The target is 3-hydroxyacyl-ACP dehydratase from Actinomycetes.

Target sequence: MTGASPLAGAVEVLPGDGEFATAARFTVDAAETVLPGHYPGFPIFPGVCLVECTHQGALATAPDGAKGTALAAVESTRFTGPVFPGDRVDIAMAWQRTPDGDWQCRARLSTARGPAASVRLRYARRPAGEAAA

Starting antibody Fv, with heavy (HC) and light (LC) chains each numbered sequentially: VH: DVQLQESGPSLVKPSQTLSLTCSVTGDSVTSGIWSWIRKFPGNRLEYMGYVLRSGLTIYNPSLKSRISITRDTSKNQYYLDLNSVTTEDTATYYCANIFRDYWGQGTLVTVSA VL: DIVLTQSPATLSVTPGNSVSLSCRASQSVMMALHWYQQKSHESPRLLIKYASTRASGIPSRFRGRGRGTRFRLSINSVETEDFGMYFCQQTHDLVFTFGGGTKLEIK

Computed backbone of the complex, before any changes:
Amino acid sequence: MTGASPLAGAVEVLPGDGEFATAARFTVDAAETVLPGHYPGFPIFPGVCLVECTHQGALATAPDGAKGTALAAVESTRFTGPVFPGDRVDIAMAWQRTPDGDWQCRARLSTARGPAASVRLRYARRPAGEAAA
Amino acid sequence: DVQLQESGPSLVKPSQTLSLTCSVTGDSVTSGIWSWIRKFPGNRLEYMGYVLRSGLTIYNPSLKSRISITRDTSKNQYYLDLNSVTTEDTATYYCANIFRDYWGQGTLVTVSA
Amino acid sequence: DIVLTQSPATLSVTPGNSVSLSCRASQSVMMALHWYQQKSHESPRLLIKYASTRASGIPSRFRGRGRGTRFRLSINSVETEDFGMYFCQQTHDLVFTFGGGTKLEIK
């Protein structure tokens, strides 16, 4: 069984509000391998998985200037509400170029119950000429 | 039917790099959250870090500049590199997927001159 | 980092008696607090996930409760196989951490 990943579901791109105000959505699969029968009574989708979903949403919606960058840091997280199996999680992202030429993605995650998380990601280009390991 | 097995040296000299391999069978290393955890003499556990499905890595800040966790999907393995070891890095090292409660058997690594 | 403080460090008990182990978090972890058992020469074994849900195959004598910053693991009618180390562990923050452990030993 290869469905062990908390992030088995795909991130859906939604219409944004311009190049630097982007949006995505994911649905927590009710059969998610972290959550189903091997973990009965496991009602909360982990906060680290929300960060990964945010990263996937960021990559899928990145402005042209941020394409080709890699995640350099998770600058902050705040988990303020639970996410349960079957929830739809909306990710609203605001993009900003940093003074040093990196990109910052500020994301607000919400469900039908209201705000669930805030995540701030930093994206930077890899040094030129570095080979894959 | 999922198995994790640590491999690597049992003795490493101070200042060298400790390198361990976790071989995963019965599940894909790209499918889940894969961790390195160690147990010190005196029975203290430390969560060293992990790699997510996306390749994102999260490290314990106490190990920040010394630790690297990487994957090789063609071999279905993931790795721990811990640089500049001292005798305080003597521990039993486990690879694990804590969300599925998969653990390797652990491998004792002694750091000694 | 979220620090998990376990008490007591050592707990001596006669088999058949009941015990309670404490774990206190330096900040709220909501319910993302898990309990592990580790016997000598074995890998850690998940007992309780998300504060109160027993992992598969764990006997009902193990019970967890708490939320936020204060958590307890209870073992009713301790059996000889229960002696060993017990750790709490949190996954609320991205940097996962363990408590310092409680050693459960025969009195």

All structures and effects on binding here are computed predictions, not measurements.

The first mutant changes HC arginine 53 to proline and HC arginine 100 to lysine. Arg53 packs on the target's Glu52 and hydrogen-bonds to it through the backbone, while Arg100 only grazes Ala4 and Thr33 (residues without a chain label, when named as contacts, are the target's). Predicted binding is essentially unchanged, so the starting design remains the reference. The pose shifts, HC Pro53 settles against Ser5 and Pro6, and HC Lys100 makes no steady contact. The new packing may offset the lost bond.

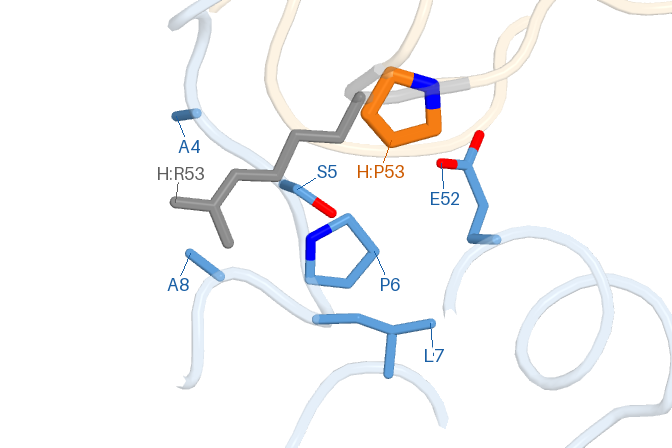
HC arginine 53 to proline near Ser5, Pro6 and Glu52, with the old side chain gray, the new one orange and target residues blue. Each close-up shows one of several predicted models, with close polar atoms joined by dashes; the text goes by what most predictions agree on, which may be fewer bonds.

Next come HC glycine 32 to proline and LC tyrosine 50 to lysine. The glycine brushes Ala4, and the tyrosine lies against Phe42 and Ile44. The mutant ranks worse and cannot be placed reliably on the target. Lysine may suit that hydrophobic patch poorly, or proline may strain CDR-H1.

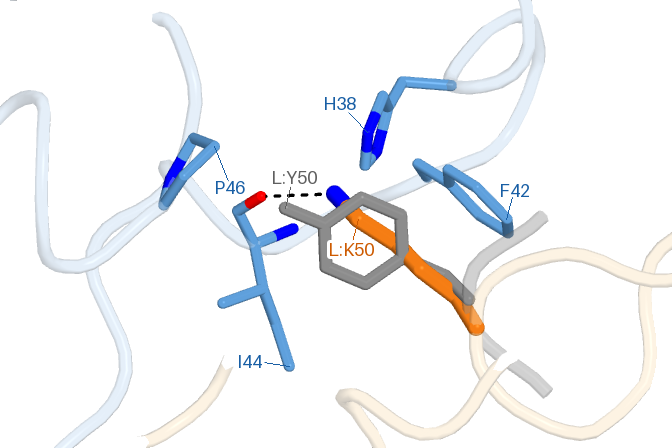
LC tyrosine 50 to lysine, beside Phe42 and Ile44.

HC phenylalanine 99 to glutamine is paired with LC phenylalanine 96 to valine. Both rings touch Val48, and the HC ring also reaches Val34 and Pro46. This is a far poorer predicted binder, with no dependable binding mode. Making one side chain polar and the other smaller probably strips away nonpolar cover from Val48.

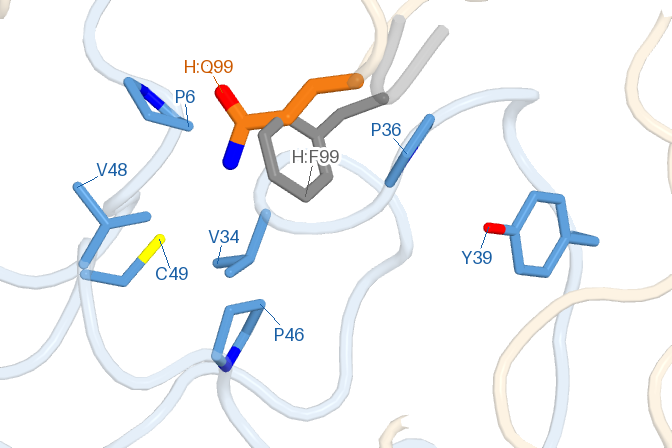
HC phenylalanine 99 to glutamine, among Val34, Pro46 and Val48.

HC tyrosine 50, another neighbor of Val48, goes to arginine, and LC lysine 49, a framework residue resting on Phe42, goes to valine. The pair is expected to reduce affinity sharply. No convincing complex emerges; a charge beside Val48 is a plausible cause, though the shorter valine could also lose touch with Phe42.

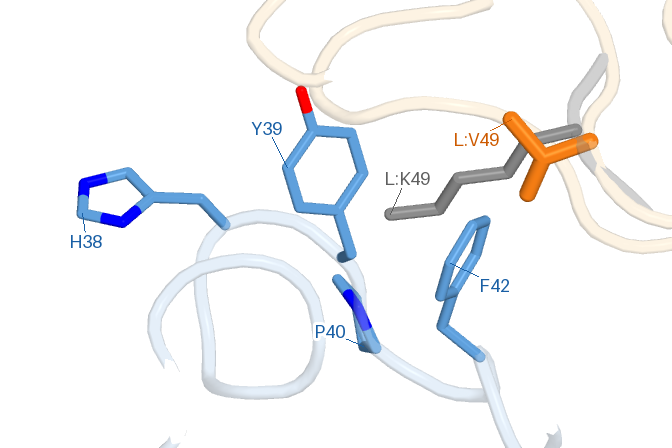
LC lysine 49 to valine near Phe42, with the mutant laid onto the reference pose.

In CDR-H3, HC isoleucine 98 becomes methionine and HC phenylalanine 99 becomes isoleucine. Only the phenylalanine has steady contacts, with Val34, Pro46 and Val48. Predicted binding is reduced, and the orientation becomes uncertain. Isoleucine is still hydrophobic, so the ring's size and shape may matter, although the methionine could share the blame.

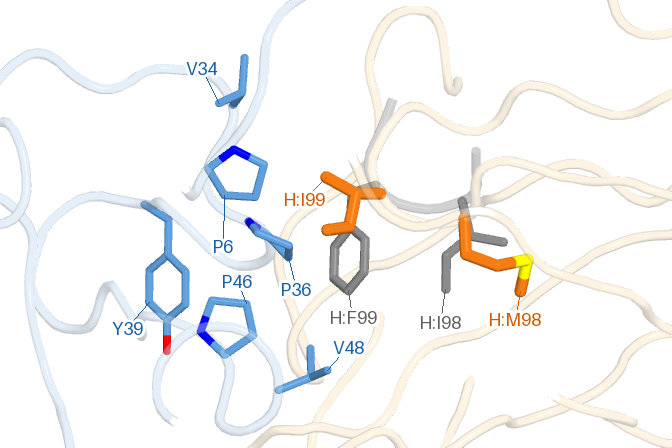
HC isoleucine 98 to methionine and phenylalanine 99 to isoleucine, near Val34, Pro46 and Val48.

The next mutant takes HC serine 54 to arginine and HC leucine 56 to tyrosine. The serine hydrogen-bonds to Glu52 through both backbone and side chain, and the leucine touches Leu71. It ranks far worse, without a trustworthy pose. Arginine might seem a natural partner for glutamate, but the two larger side chains may crowd this edge of the site.

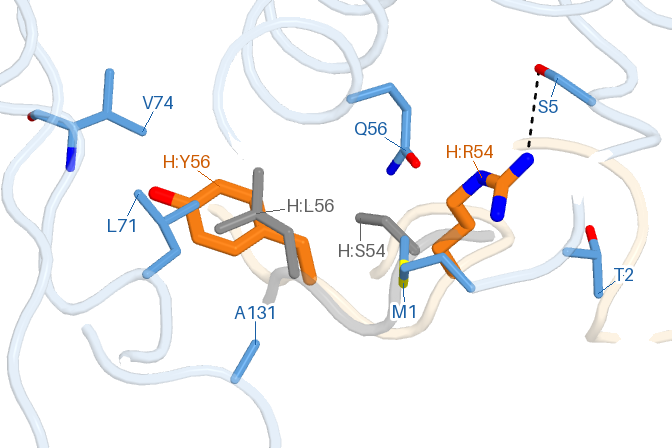
HC serine 54 to arginine and leucine 56 to tyrosine, with Leu71 and Val74.

HC glycine 32 to valine, HC leucine 52 to asparagine and LC tyrosine 50 to leucine come together. The original residues respectively skim Ala4, contact Val48 and Glu52, and cover Phe42 and Ile44. Predicted binding is greatly reduced, and the antibody finds no well-defined position. Both mutants that replace HC Gly32 and LC Tyr50 have now lost ground, suggesting that the glycine's flexibility or the tyrosine's ring matters.

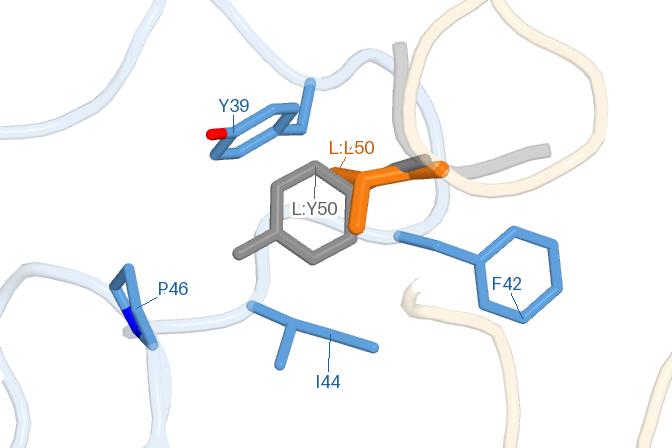
LC tyrosine 50 to leucine, beside Phe42 and Ile44.

HC leucine 52 to aspartate is combined with LC threonine 53 to serine. The leucine sits against Val48 and Glu52; the threonine hydrogen-bonds to the Gly41 backbone. The result is a poorer predicted binder whose placement is unclear. Serine keeps a hydroxyl, so the likelier problem is a carboxylate between a hydrophobic valine and a like-charged glutamate.

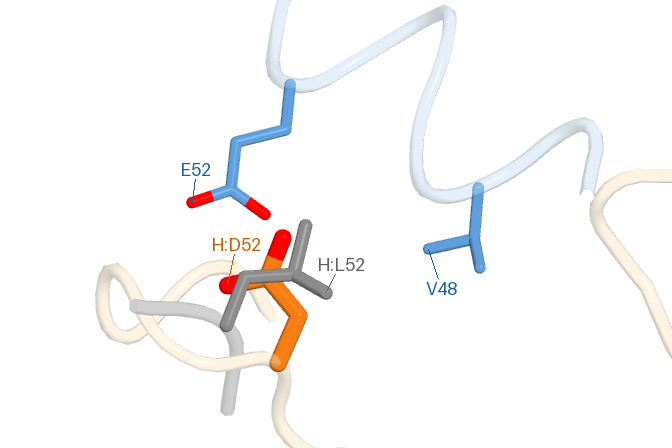
HC leucine 52 to aspartate, near Val48 and Glu52.

HC tyrosine 50 to lysine and LC phenylalanine 96 to glycine each replace a ring that contacts Val48. The mutant is expected to reduce affinity severely, and no reliable complex is found. Like the earlier changes at these positions, this suggests that Val48 prefers bulky, uncharged neighbors.

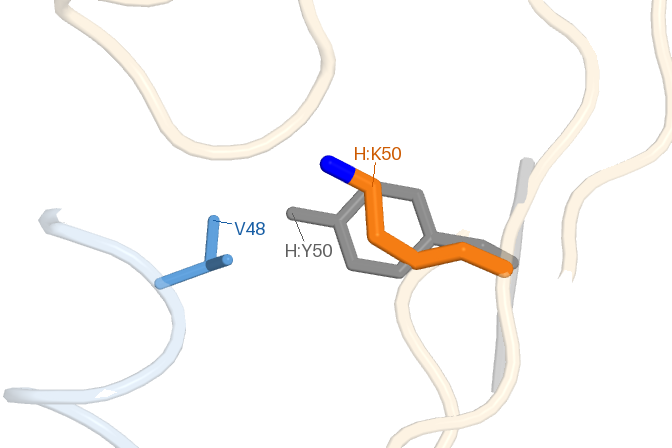
HC tyrosine 50 to lysine, next to Val48.

HC serine 31, hydrogen-bonded to the Ala4 backbone, then becomes isoleucine, while HC leucine 52, against Val48 and Glu52, becomes asparagine. The mutant ranks about level with the reference and is not kept. In a shifted pose, HC Ile31 has no steady partner, HC Asn52 only grazes Glu52, and HC Arg53 loses its backbone bond. New contacts of LC Tyr50 with Tyr39 and LC Leu94 with Phe79 may compensate. The asparagine alone therefore probably does not explain the earlier triple mutant's drop.

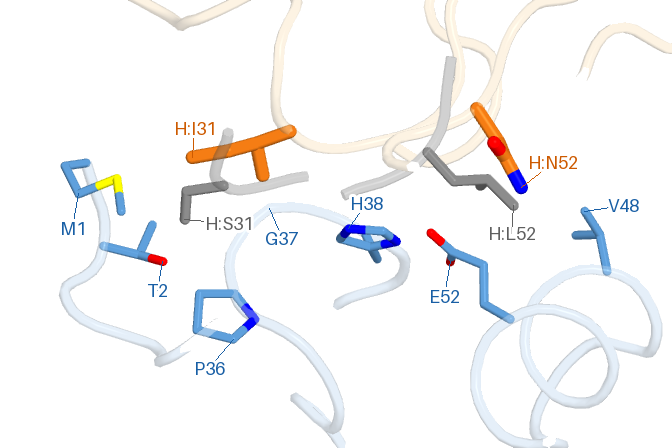
HC serine 31 to isoleucine and leucine 52 to asparagine, with Val48 and Glu52.

HC arginine 53 to proline returns, now with LC methionine 30 to tryptophan and LC alanine 32 to leucine. The arginine engages Glu52, the methionine just reaches Phe79, and the alanine makes no steady contact. Predicted binding is improved, and this mutant becomes the reference. LC Trp30 spreads over Ile44, Phe79, Thr80, Gly81 and Pro82, LC Leu32 meets Ile44, and HC Pro53 touches Ser5. As the pose shifts, Val74 passes from LC Leu94 to HC Leu56, and LC Tyr50 leaves Ile44. Since the proline featured in a neutral mutant before, the added nonpolar surface in CDR-L1 is the likelier source of the gain.

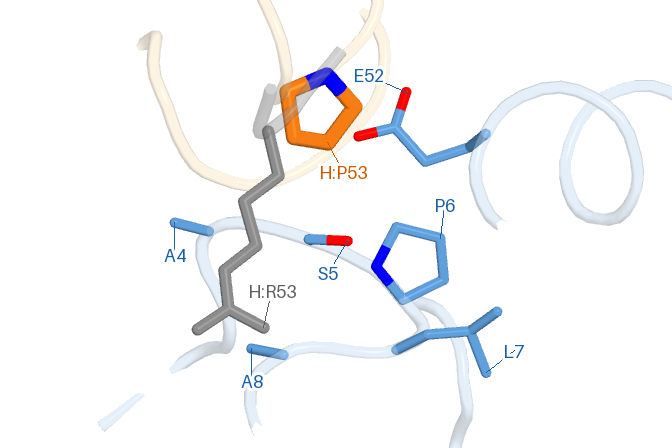
HC arginine 53 to proline, near Ser5, Pro6 and Glu52.

On that background, HC arginine 100 goes to leucine and LC methionine 31 to glycine. The arginine skims Thr2 and the methionine packs on Ile44. This is a better predicted binder and takes over as the reference. Yet HC Leu100 has no steady contact, and LC Gly31 hardly reaches Ile44. The pose moves again: HC Ile98 gains Val48, HC Ile33 trades Val48 for Pro6, and HC Ser54 loses its backbone bond to Glu52. The changed residues' own contacts do not explain the gain, which may come from this reseating.

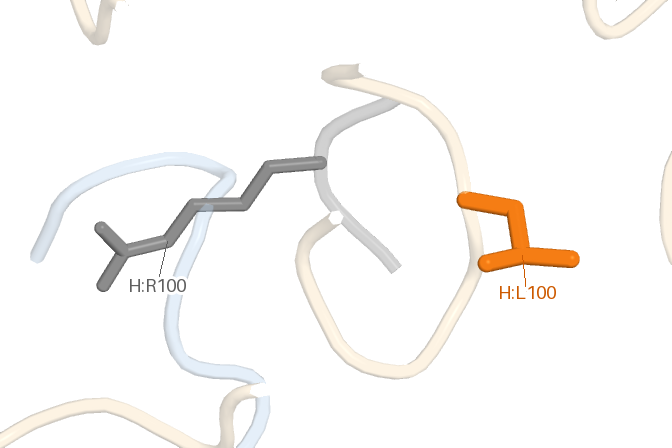
HC arginine 100 to leucine, with the previous binder laid onto the new pose and no target residue close enough to draw.

In CDR-L2, LC threonine 53, now touching Tyr39, becomes isoleucine, and LC arginine 54, which has no steady partner, becomes phenylalanine. The pair is expected to enhance affinity, and both changes enter the reference. LC Ile53 packs on Pro43 and LC Phe54 on His38, probably giving this loop of the target better nonpolar cover. HC Asn97 also gains a hydrogen bond to the Thr2 backbone and HC Phe99 reaches Met1, while HC Leu52 leaves Val48 and LC Leu94 leaves Phe79.

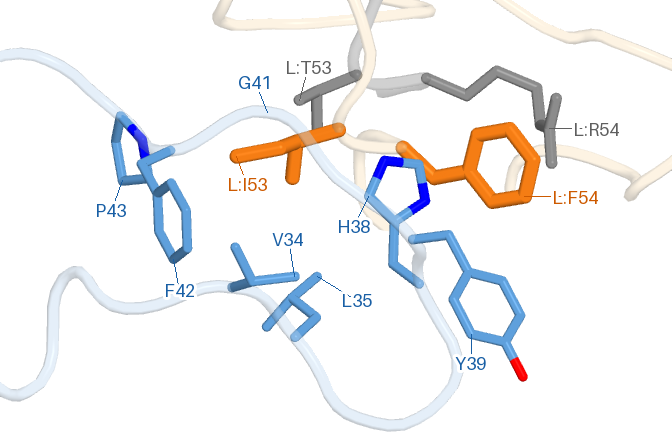
LC threonine 53 to isoleucine and arginine 54 to phenylalanine, near His38, Tyr39 and Pro43.

HC valine 29 to isoleucine accompanies HC leucine 56 to phenylalanine. The valine has no steady contact, and the leucine lies on Leu71, Ala73 and Val74. Predicted binding is about the same, so the reference stands. The phenylalanine covers the same residues, and the isoleucine adds no steady contact. HC Ser54 recovers its bonds to Glu52, but HC Asn97 loses its Thr2 bond and HC Phe99 leaves Met1 and Val48. A ring evidently can fit at HC 56, without clear benefit.

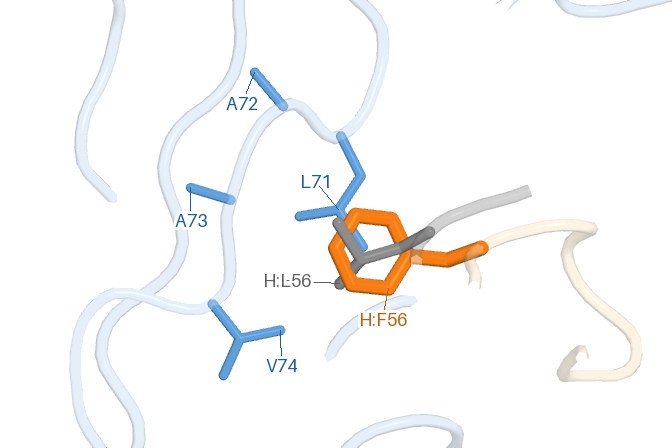
HC leucine 56 to phenylalanine, against Leu71, Ala73 and Val74.

Another mutant changes HC serine 31 to threonine, HC serine 54 to threonine and LC tyrosine 50 to methionine. These residues respectively share a backbone hydrogen bond with Ser5, touch Leu71 and rest on Pro43. It ranks worse and is set aside. LC Met50 spans Phe42, Pro43 and Ile44, HC Thr54 meets His55, and HC Phe99 gains Tyr39. However, the shifted pose leaves HC Thr31 without a partner and breaks contacts with Met1, Thr2 and Glu52, losses that may outweigh the new packing.

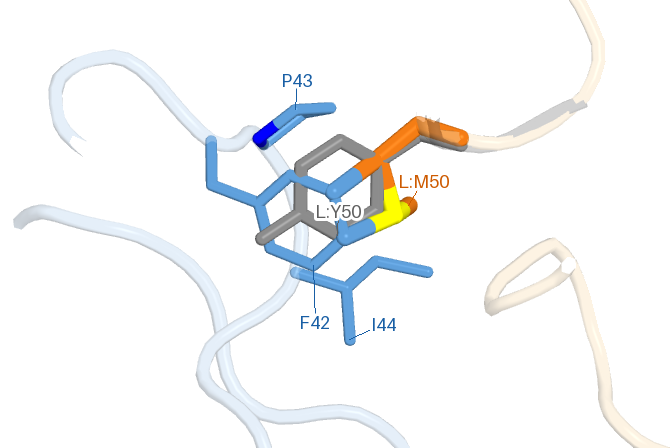
LC tyrosine 50 to methionine by Phe42, Pro43 and Ile44, with the reference laid onto the new pose.

HC aspartate 27, which touches Ala4, becomes isoleucine, and LC tryptophan 30, covering Ile44 and Phe79 through Pro82, becomes valine. Predicted binding is much reduced, and neither change is kept. LC Val30 retains only Ile44, and HC Ile27 has no steady contact. The pose shifts, costing CDR-H3 contacts with Met1, Thr2 and Val48. Losing the broad indole surface is the likeliest cause, though the aspartate may contribute.

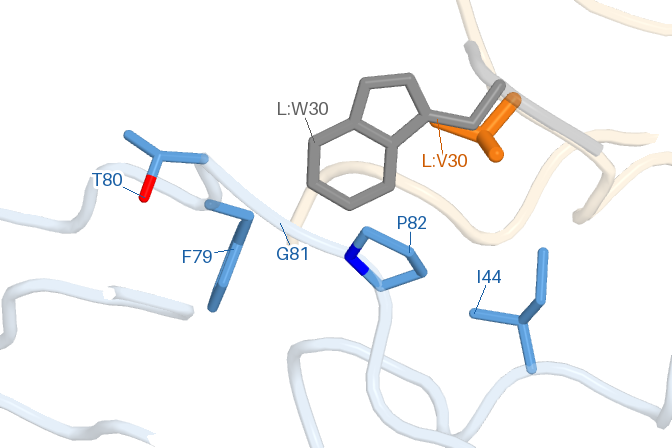
LC tryptophan 30 to valine, with Ile44, Phe79, Thr80, Gly81 and Pro82.

The best design thus carries HC Pro53 and Leu100 with LC Trp30, Gly31, Leu32, Ile53 and Phe54. It ranks far better than the start, although its predicted interface is only moderately confident.

Final sequence: VH: DVQLQESGPSLVKPSQTLSLTCSVTGDSVTSGIWSWIRKFPGNRLEYMGYVLPSGLTIYNPSLKSRISITRDTSKNQYYLDLNSVTTEDTATYYCANIFLDYWGQGTLVTVSA VL: DIVLTQSPATLSVTPGNSVSLSCRASQSVWGLLHWYQQKSHESPRLLIKYASIFASGIPSRFRGRGRGTRFRLSINSVETEDFGMYFCQQTHDLVFTFGGGTKLEIK

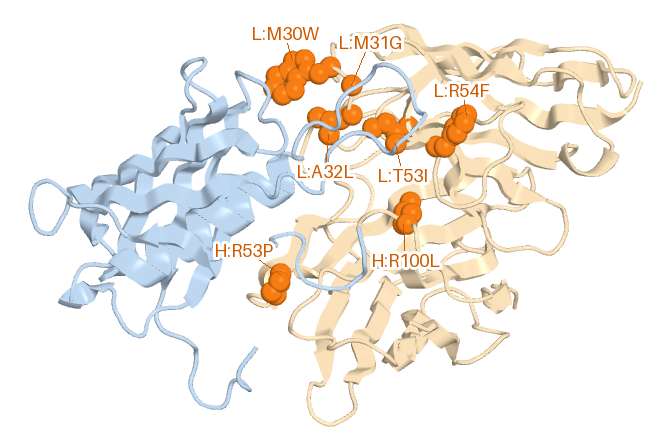
The final complex, with the target pale blue, the binder pale orange and side chains that differ from the start as orange spheres.

The predictions favor a largely hydrophobic binding surface centered on the target's Val48, with aromatics at HC 50, HC 99 and LC 96, supported by HC Ile98 and LC Leu94. They also favor a broad ring at LC 30 over Ile44 and Phe79 through Pro82, leucine at LC 32, and nonpolar side chains at LC 53 and 54 facing Pro43 and His38, with tyrosine retained at LC 50. Leucine or phenylalanine at HC 56 suits the strand from Leu71 to Val74. The best design's hydrogen bonds go mainly to the target's N-terminal backbone, from HC Ser31, Ile33 and Asn97, whereas bonds to Glu52 appear dispensable.

The predictions argue against charges beside Val48, aspartate at HC 52, shrinking the central rings or LC Trp30, and replacing HC Gly32 or Ser54. Because every mutant carries several changes, these preferences are inferences from combinations.